# Exploring a nanobody interface with a DUF2383 protein

The target was a DUF2383 domain-containing protein from Bacillota: MNEDTRLLLKECDAGTKMAVDTIDQVLPSIHSSDFKNGLKKYRDAHVSFGDKLHALLSDGDEAAGDIGIMAKASARLMTGFRLMLDDSDKKIASMLTDGCNMGIKSIEKYLNQYTKASKEARKTAENIVRLEENMMEDLRPYL

The starting nanobody, numbered sequentially along its chain, was: QVQLQESGGGLVQPGGSLRLSCAASGTLLVLAKNGWYRQAPGKERELVASISIADITKYAESVEGRFTISRDNVKNTLYLQMNSLKPEDTAMYYCRDEITLSWGQGTQVTVSS

Here is the predicted structure of the unmutated complex.
């Protein structure tokens, strides 16, 4: 596979793993059962995209299920304020919305940077952007 | 990506009911935002119902109260229960995966008047 394809896929893989880790860290703090259940489904969707990305990378530099050191550090910093108040669901929804926006911006930047990435890699990245857009839409009631 | 196959269309009398099914398969099985659309002869394709990954549902005004969208996550199948059917519901009905922008082939619903 060409270098642009490999780099785009690795960045997307890191992003989906960070999303899964972030979701896992906030789930115990969510009070609304509907919010919690919906977020679990988004976690599963990110896992599925991670599996697709790993398959496209063929053995990848990172084993399936692994999160890069930088991705882990970033996710923990983003959740550092999840400490409890009566409005914790609102704070979590706000943080997750910010994370979705950051993820979209990053992937679009990679798509512009890795112009020679394969059609399949680029389409996978675009599908992840749509996943993040749908997640922000579903987060709105909890803001 | 995802492949979608509709079924359950047919001919029905006004006031009748139909249940459409849309089976999802493929290399990426995404429990994502899905929708049912319809296209009547000479008209543009329109959204009829949608269900988000978080199970939030939305309906076109023309079908609200009569149609119900649902999903079976175990079977990876999307449904549209259509009750109190009217001649104006006659159309080709399509399911769509809103994440991959994939369409099914469509199933015809005809409500005789």
């Amino acid at each position: 596979m060409n270098e642009d394809t490999r780099l785009l896929l690795k960045e997307c893989d890191a992003g989906t793993k960070m999303a899964v880790d972030t979701i896992d860290q906030v789930l115990p703090s969510i009070h609304s059962s509907d919010f919690k259940n919906g977020l679990k489904k988004y976690r599963d969707a990110h896992v599925s995209f991670g599996d697709k990305l790993h398959a496209l990378l063929s053995d990848g530099d990172e084993a399936a299920g692994d999160i890069g050191i930088m991705a882990k550090a970033s996710a923990r910093l983003m959740t550092g304020f999840r400490l409890m108040l009566d409005d914790s669901d609102k704070k979590i929804a706000s943080m997750l919305t910010d994370g979705c926006n950051m993820g979209i911006k990053s992937i679009e930047k990679y798509l512009n940077q890795y112009t020679k990435a394969s059609k399949e890699a680029r389409k996978t990245a675009e599908n992840i952007v749509r996943l993040e857009e749908n997640m922000m839409e579903d987060l709105r009631p909890y803001l | 990506q995802v492949q979608l196959q509709e079924s359950g269309g047919g001919l029905v009398q006004p006031g009748g009911s139909l249940r459409l099914s849309c089976a999802a398969s493929g290399t990426l099985l995404v429990l994502a935002k899905n929708g049912w659309y319809r296209q009547a002869p000479g008209k543009e394709r329109e959204l009829v119902a949608s269900i988000s990954i978080a199970d939030i549902t939305k309906y076109a005004e023309s079908v609200e109260g009569r149609f119900t969208i649902s999903r079976d996550n175990v079977k990876n199948t999307l449904y549209l229960q259509m009750n109190s059917l009217k001649p104006e519901d006659t159309a080709m009905y399509y399911c769509r995966d809103e994440i991959t922008l994939s369409w099914g082939q469509g199933t015809q619903v005809t409500v005789s008047s």

All structures and binding effects here were predicted by computation, not measured in a laboratory.

## The CDR2 and CDR3 loops

Trial 1 changed I to D at position 56 in the binder's CDR2, where isoleucine only grazed the target's D138 and P141. The substitution was predicted to impair binding, so the starting design remained the parent, the design on which the next trial was built. No reliable pose emerged, perhaps because aspartate brought a negative charge near D138.

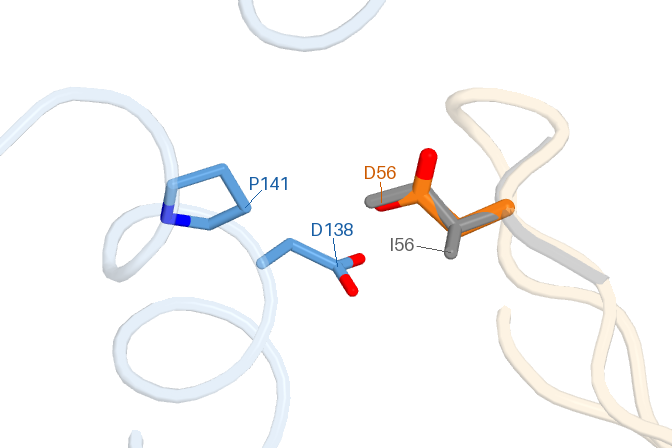
I to D at position 56, overlaid on the parent's pose, with the old side chain gray, the new one orange, and target D138 and P141 blue. The close-ups each come from a single predicted structure, whose polar contacts are dashed; the discussion ignores those that don't recur across predictions.

Trial 2 changed D to S at position 55, where aspartate formed a salt bridge with target K41. Predicted binding was essentially unchanged, and the parent stayed. Serine hydrogen-bonded to K41, and the backbone of binder A54 gained a hydrogen bond to target D138, which together may have offset the lost charge pair.

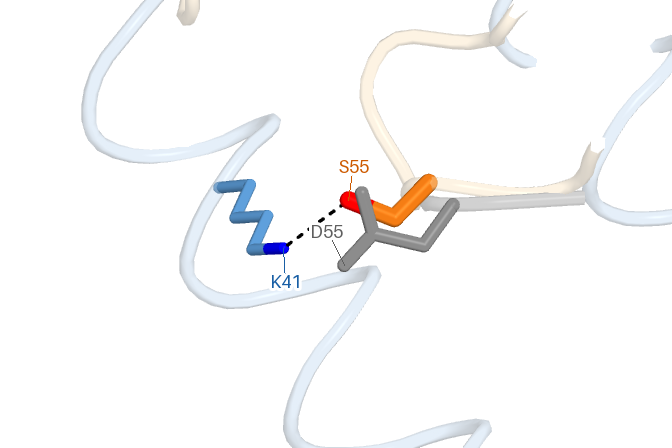
D to S at position 55, beside target K41.

Trial 3 changed I to Y at position 99 in CDR3. Isoleucine lay against target F49, L131 and N134, and its backbone hydrogen-bonded to R130. Tyrosine was predicted to impair binding and was dropped. The complex could not be modelled with confidence, suggesting that the ring fitted this largely hydrophobic patch poorly.

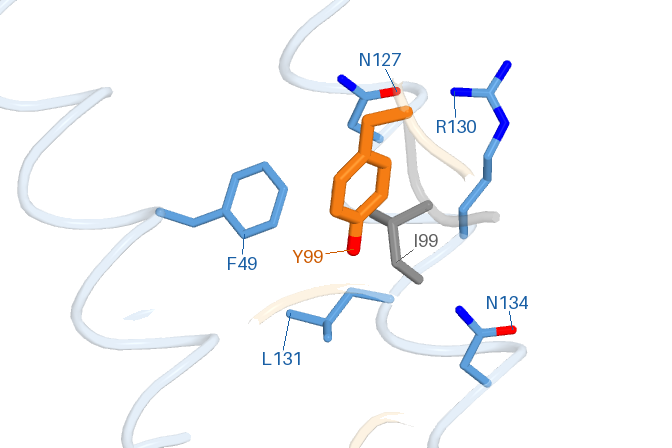
I to Y at position 99, among target F49, N127, R130, L131 and N134.

Trial 4 changed A to D at position 54, where alanine rested on target D138. Predicted binding was severely impaired, and alanine stayed. The variant had no dependable pose; a larger, acidic side chain probably risked both crowding and repulsion.

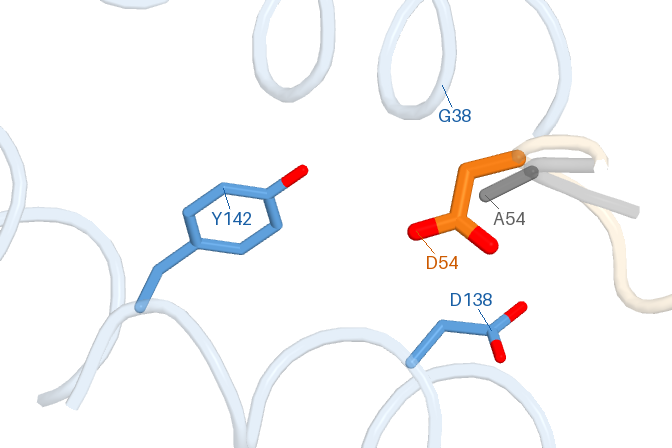
A to D at position 54, overlaid on the parent's pose near target G38, D138 and Y142.

## The target surface from K41 to S48

Trial 5 changed L to F at position 31 in CDR1, where leucine made no consistent contact. This was predicted to improve binding, and the variant became the parent. F31 settled against target D44, A45 and S48, its broad ring apparently covering helix surface that leucine had missed. Elsewhere, binder I99 gained packing against target R130, binder L28 lost contact with target S48 and F49, and binder R71 no longer sat near the like charge of target K41.

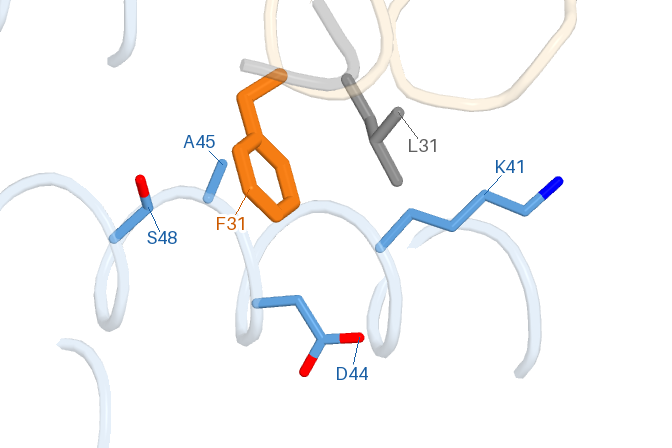
L to F at position 31, beside target K41, D44, A45 and S48.

Trial 6 changed I to Q at position 53, where isoleucine pressed against target K41 and Y42. Glutamine was predicted to impair binding greatly and was discarded. No trustworthy pose resulted. The tyrosine ring and the lysine's hydrocarbon stem probably favored a nonpolar neighbor.

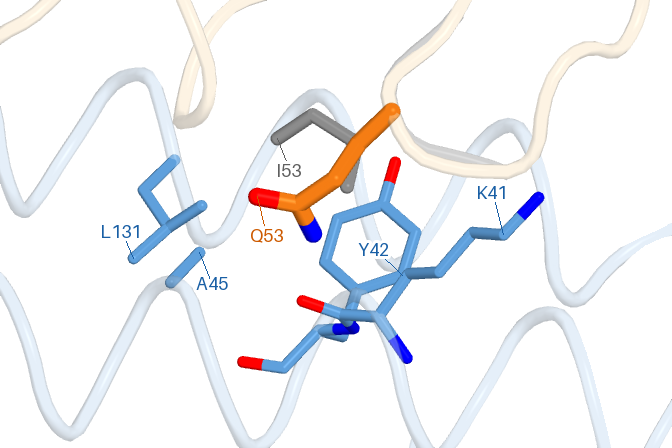
I to Q at position 53, overlaid on the parent's pose near target K41, Y42, A45 and L131.

## Around target R130 and D138

Trial 7 changed L to W at position 101, where leucine leaned on target R130. The prediction was impaired binding, so leucine stayed. Tryptophan touched the same arginine, and the contacts did not explain the loss.

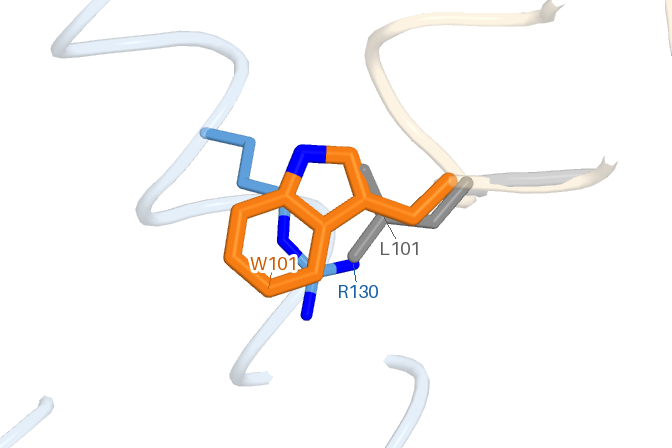
L to W at position 101, beside target R130.

Trial 8 combined S to T at position 52 with I to L at position 99. Serine hydrogen-bonded to target D138, while isoleucine contacted target F49, N127, R130 and L131. The pair was predicted to impair binding severely and was rejected. No reliable complex emerged. Both substitutions preserved chemical character but altered shape, so at least one site probably needed a precise fit.

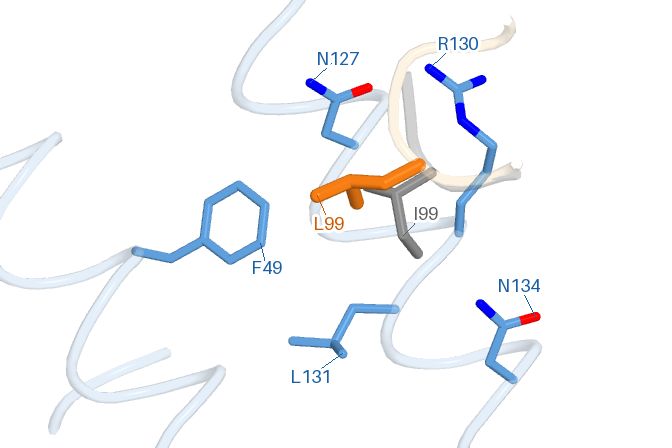
I to L at position 99, among target F49, N127, R130, L131 and N134.

Trial 9 paired E to L at position 98 with L to Y at position 101. Glutamate merely brushed target R130, and leucine lay against it. Together they were predicted to impair binding, and the parent stood. L98 lightly touched target R130 and N134, while Y101 kept the R130 contact. An aromatic residue at 101 may again have been unfavorable, although its effect was not isolated.

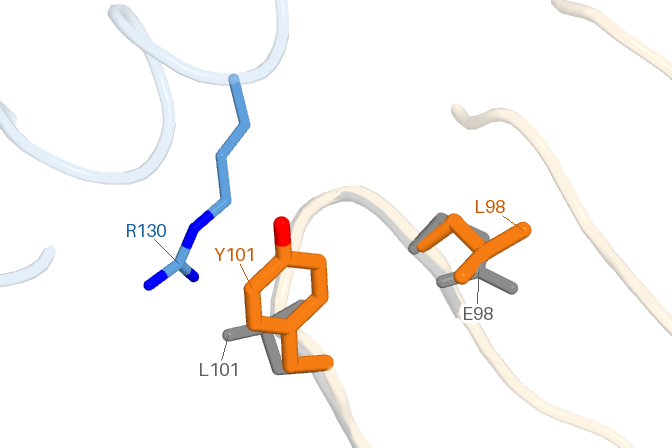
L to Y at position 101 and E to L at position 98, near target R130.

## CDR2 beside target K41

Trial 10 changed I to V at position 53, the residue lying against target K41 and Y42. Valine was predicted to improve binding and was carried forward. It kept both partners, so the contacts offered no clear explanation. Possibly the smaller side chain fitted more easily while remaining nonpolar, unlike glutamine.

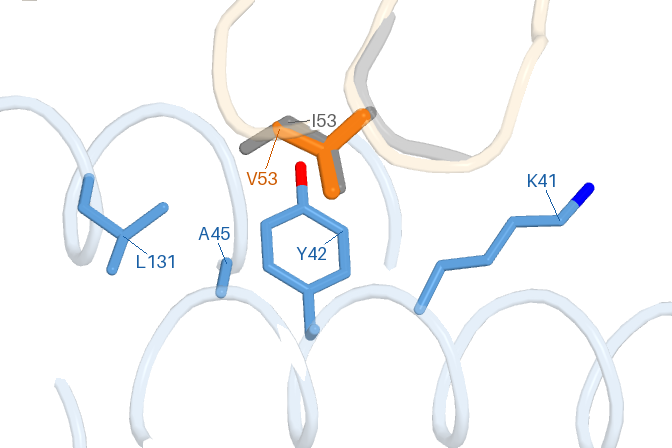
I to V at position 53, near target K41, Y42, A45 and L131.

Trial 11 changed D to G at position 55, where aspartate both touched target K41 and paired with its charge. Predicted binding was greatly impaired, and aspartate stayed. The variant could not be placed confidently. Because serine had been tolerated, lost charge alone seemed an unlikely cause; glycine offered K41 no polar side chain and may also have loosened the loop.

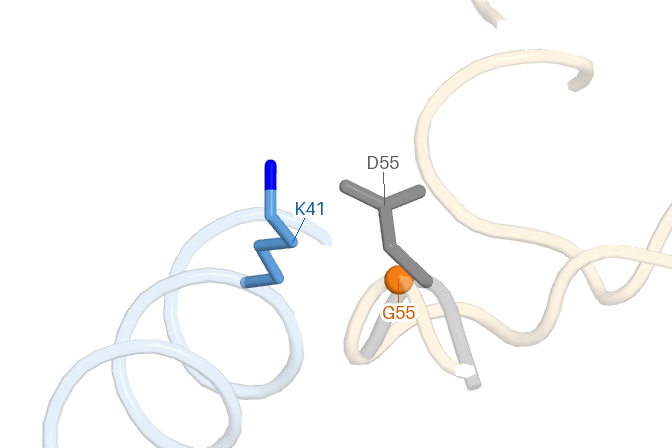
D to G at position 55, beside target K41.

## The CDR1 and CDR3 loops

Trial 12 combined L to E at position 28 with A to S at position 32. Neither old residue consistently touched the target in the parent. The pair was predicted to improve binding greatly, and both substitutions entered the parent. E28 hydrogen-bonded to target S48, whereas S32 found no regular partner. Binder I99 also regained contact with target N134, and binder A54 lost its packing against target D138. The new hydrogen bond plausibly helped, but neither substitution was tested alone.

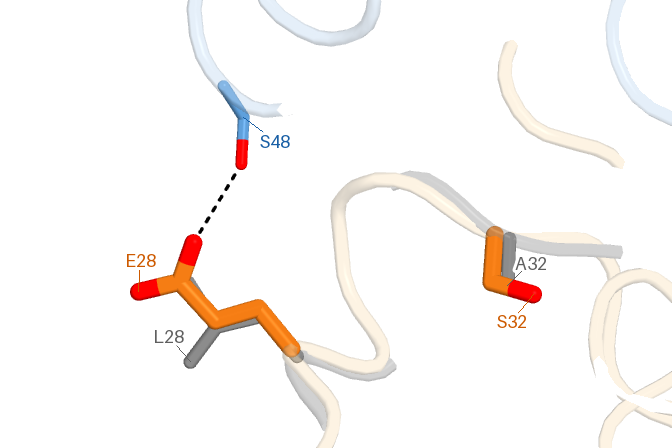
L to E at position 28 and A to S at position 32, with target S48.

Trial 13 paired E to I at position 98 with L to I at position 101, where the old residues respectively skimmed and rested on target R130. Predicted binding held about level, so the parent was retained. Both contacts persisted, and binder K33 exchanged packing against target N134 for a hydrogen bond. The charge of E98 therefore seemed dispensable in this combination.

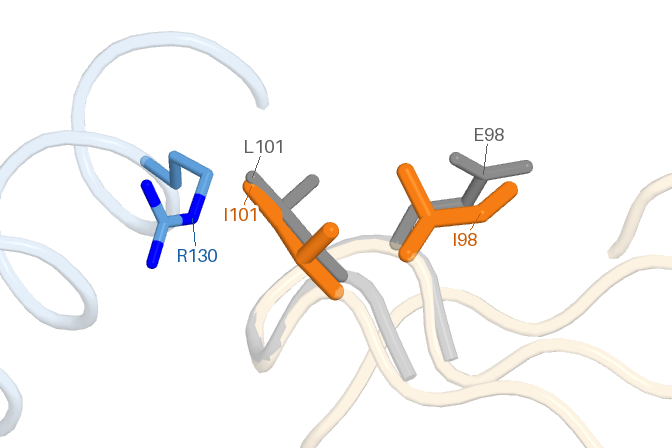
L to I at position 101 and E to I at position 98, near target R130.

Trial 14 changed F to Y at position 31, whose ring covered target D44, A45 and S48. This made little difference to predicted binding, and phenylalanine stayed. Tyrosine covered the same residues, suggesting that the ring mattered and the hydroxyl added little.

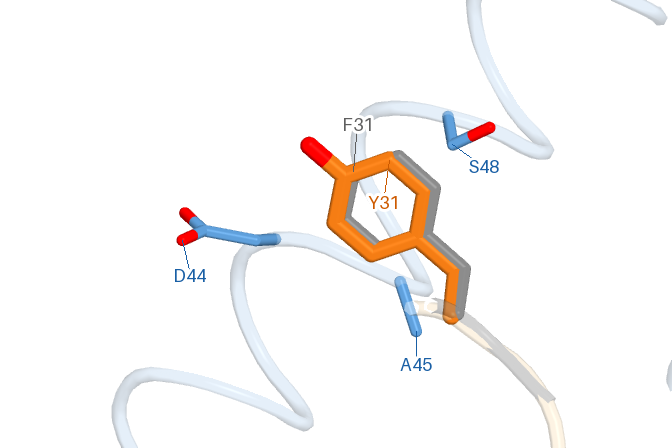
F to Y at position 31, beside target D44, A45 and S48.

## CDR2 near target Y42 and D138

Trial 15 combined S to D at position 52 with D to S at position 55. S52 hydrogen-bonded to target D138, and D55 formed the salt bridge with target K41. The combination was predicted to impair binding severely and was dropped. It yielded no dependable pose. Since S55 had been tolerated in an earlier parent, repulsion between binder D52 and target D138 was the likelier cause.

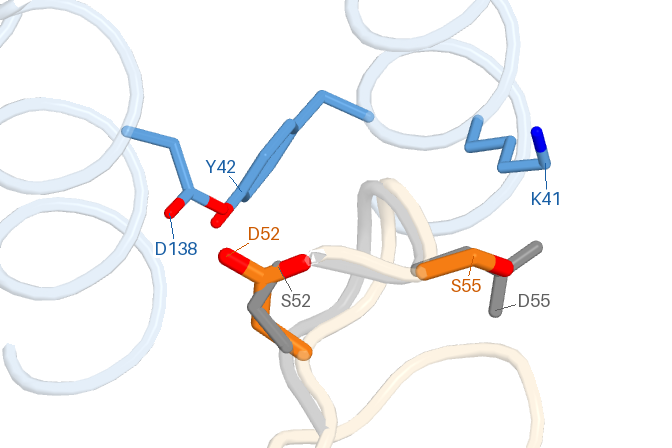
S to D at position 52 and D to S at position 55, overlaid on the parent's pose near target K41, Y42 and D138.

Trial 16 changed A to Q at position 54, where alanine now nestled against target G38 and Y42. Glutamine greatly impaired predicted binding and was not kept. It touched both residues plus target D138, and binder T100 reached target N127. However, binder S52 lost its hydrogen bond to D138, and binder K33 lost its contact with target N134 and salt bridge with E137. The extra bulk probably displaced these neighbors.

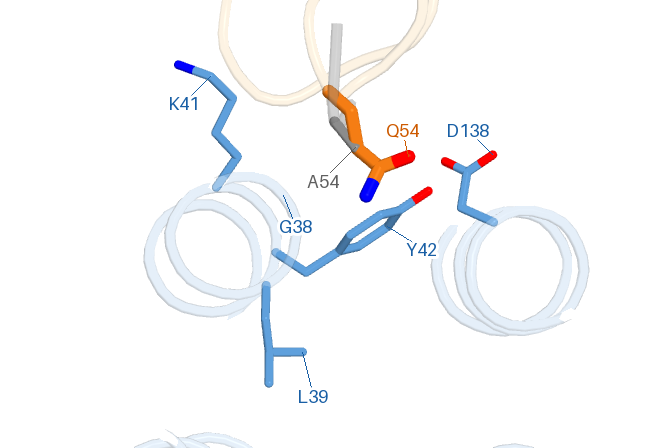
A to Q at position 54, among target G38, L39, K41, Y42 and D138.

Trial 17 changed A to W at position 54, again replacing the methyl group beside target G38 and Y42. It was predicted to impair binding severely, and alanine remained. Tryptophan contacted target F35, G38, Y42, D138 and Y142 and hydrogen-bonded to the D34 backbone, but binder D55 and I56 lost their packing against target K41 and D138, respectively. As with aspartate and glutamine, limited room seemed the likely problem, despite the added contacts.

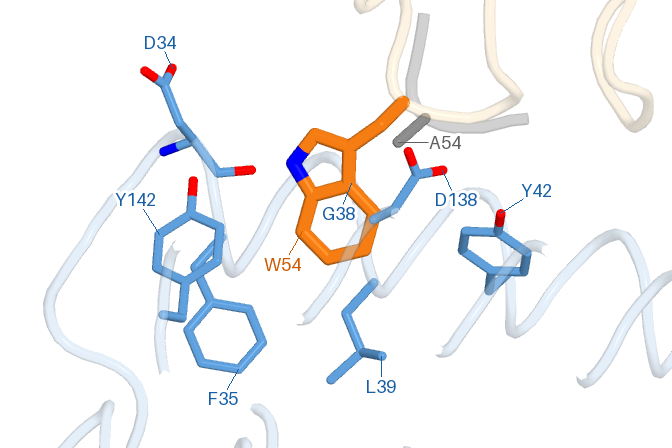
A to W at position 54, among target D34, F35, G38, Y42, D138 and Y142.

## CDR3 beside target F49 and L131

Trial 18 changed I to E at position 99, where isoleucine contacted target F49, N127, R130, L131 and N134. Predicted binding was greatly impaired, and the parent stood. Glutamate kept F49, N127 and the backbone hydrogen bond to R130, but lost the remaining packing. Like tyrosine, it probably could not reproduce isoleucine's compact, nonpolar fit.

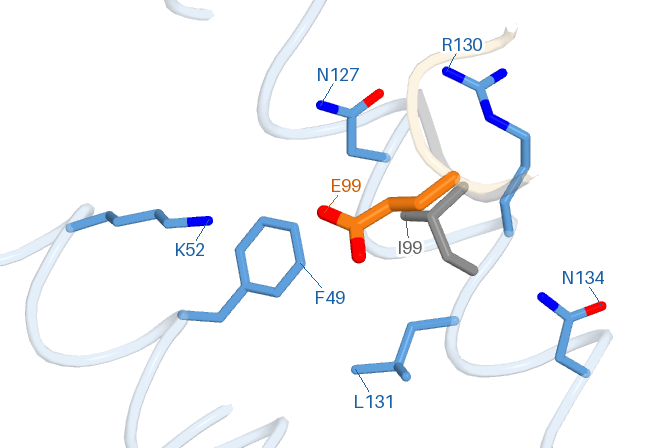
I to E at position 99, among target F49, K52, N127, R130, L131 and N134.

## The whole interface

The best design carried E28, F31, S32 and V53, which together were predicted to improve binding greatly over the start, with a confidently modelled interface. Its sequence was: QVQLQESGGGLVQPGGSLRLSCAASGTELVFSKNGWYRQAPGKERELVASISVADITKYAESVEGRFTISRDNVKNTLYLQMNSLKPEDTAMYYCRDEITLSWGQGTQVTVSS

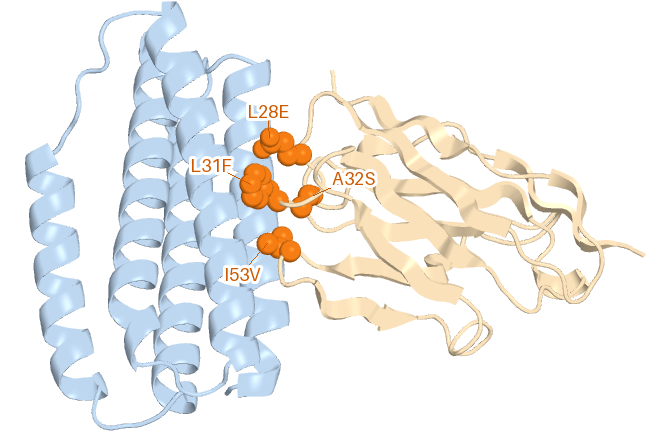
The final complex, with the target pale blue, the binder pale orange, and side chains that differ from the start as orange spheres.

The predictions favored a binder with an aromatic ring at 31 over target D44, A45 and S48, valine at 53 against target K41 and Y42, and isoleucine at 99 beside target F49 and L131. They also favored small alanine at 54 and an aliphatic residue at 101. Polar contacts completed the interface: binder E28 with target S48, S52 with target D138, aspartate or serine at 55 with target K41, and the unvaried K33 and K58 with target E137.

The predictions argued against acidic residues near target D138, extra bulk at binder position 54, glutamine at 53, glycine at 55, tyrosine or glutamate at 99, and large aromatic rings at 101.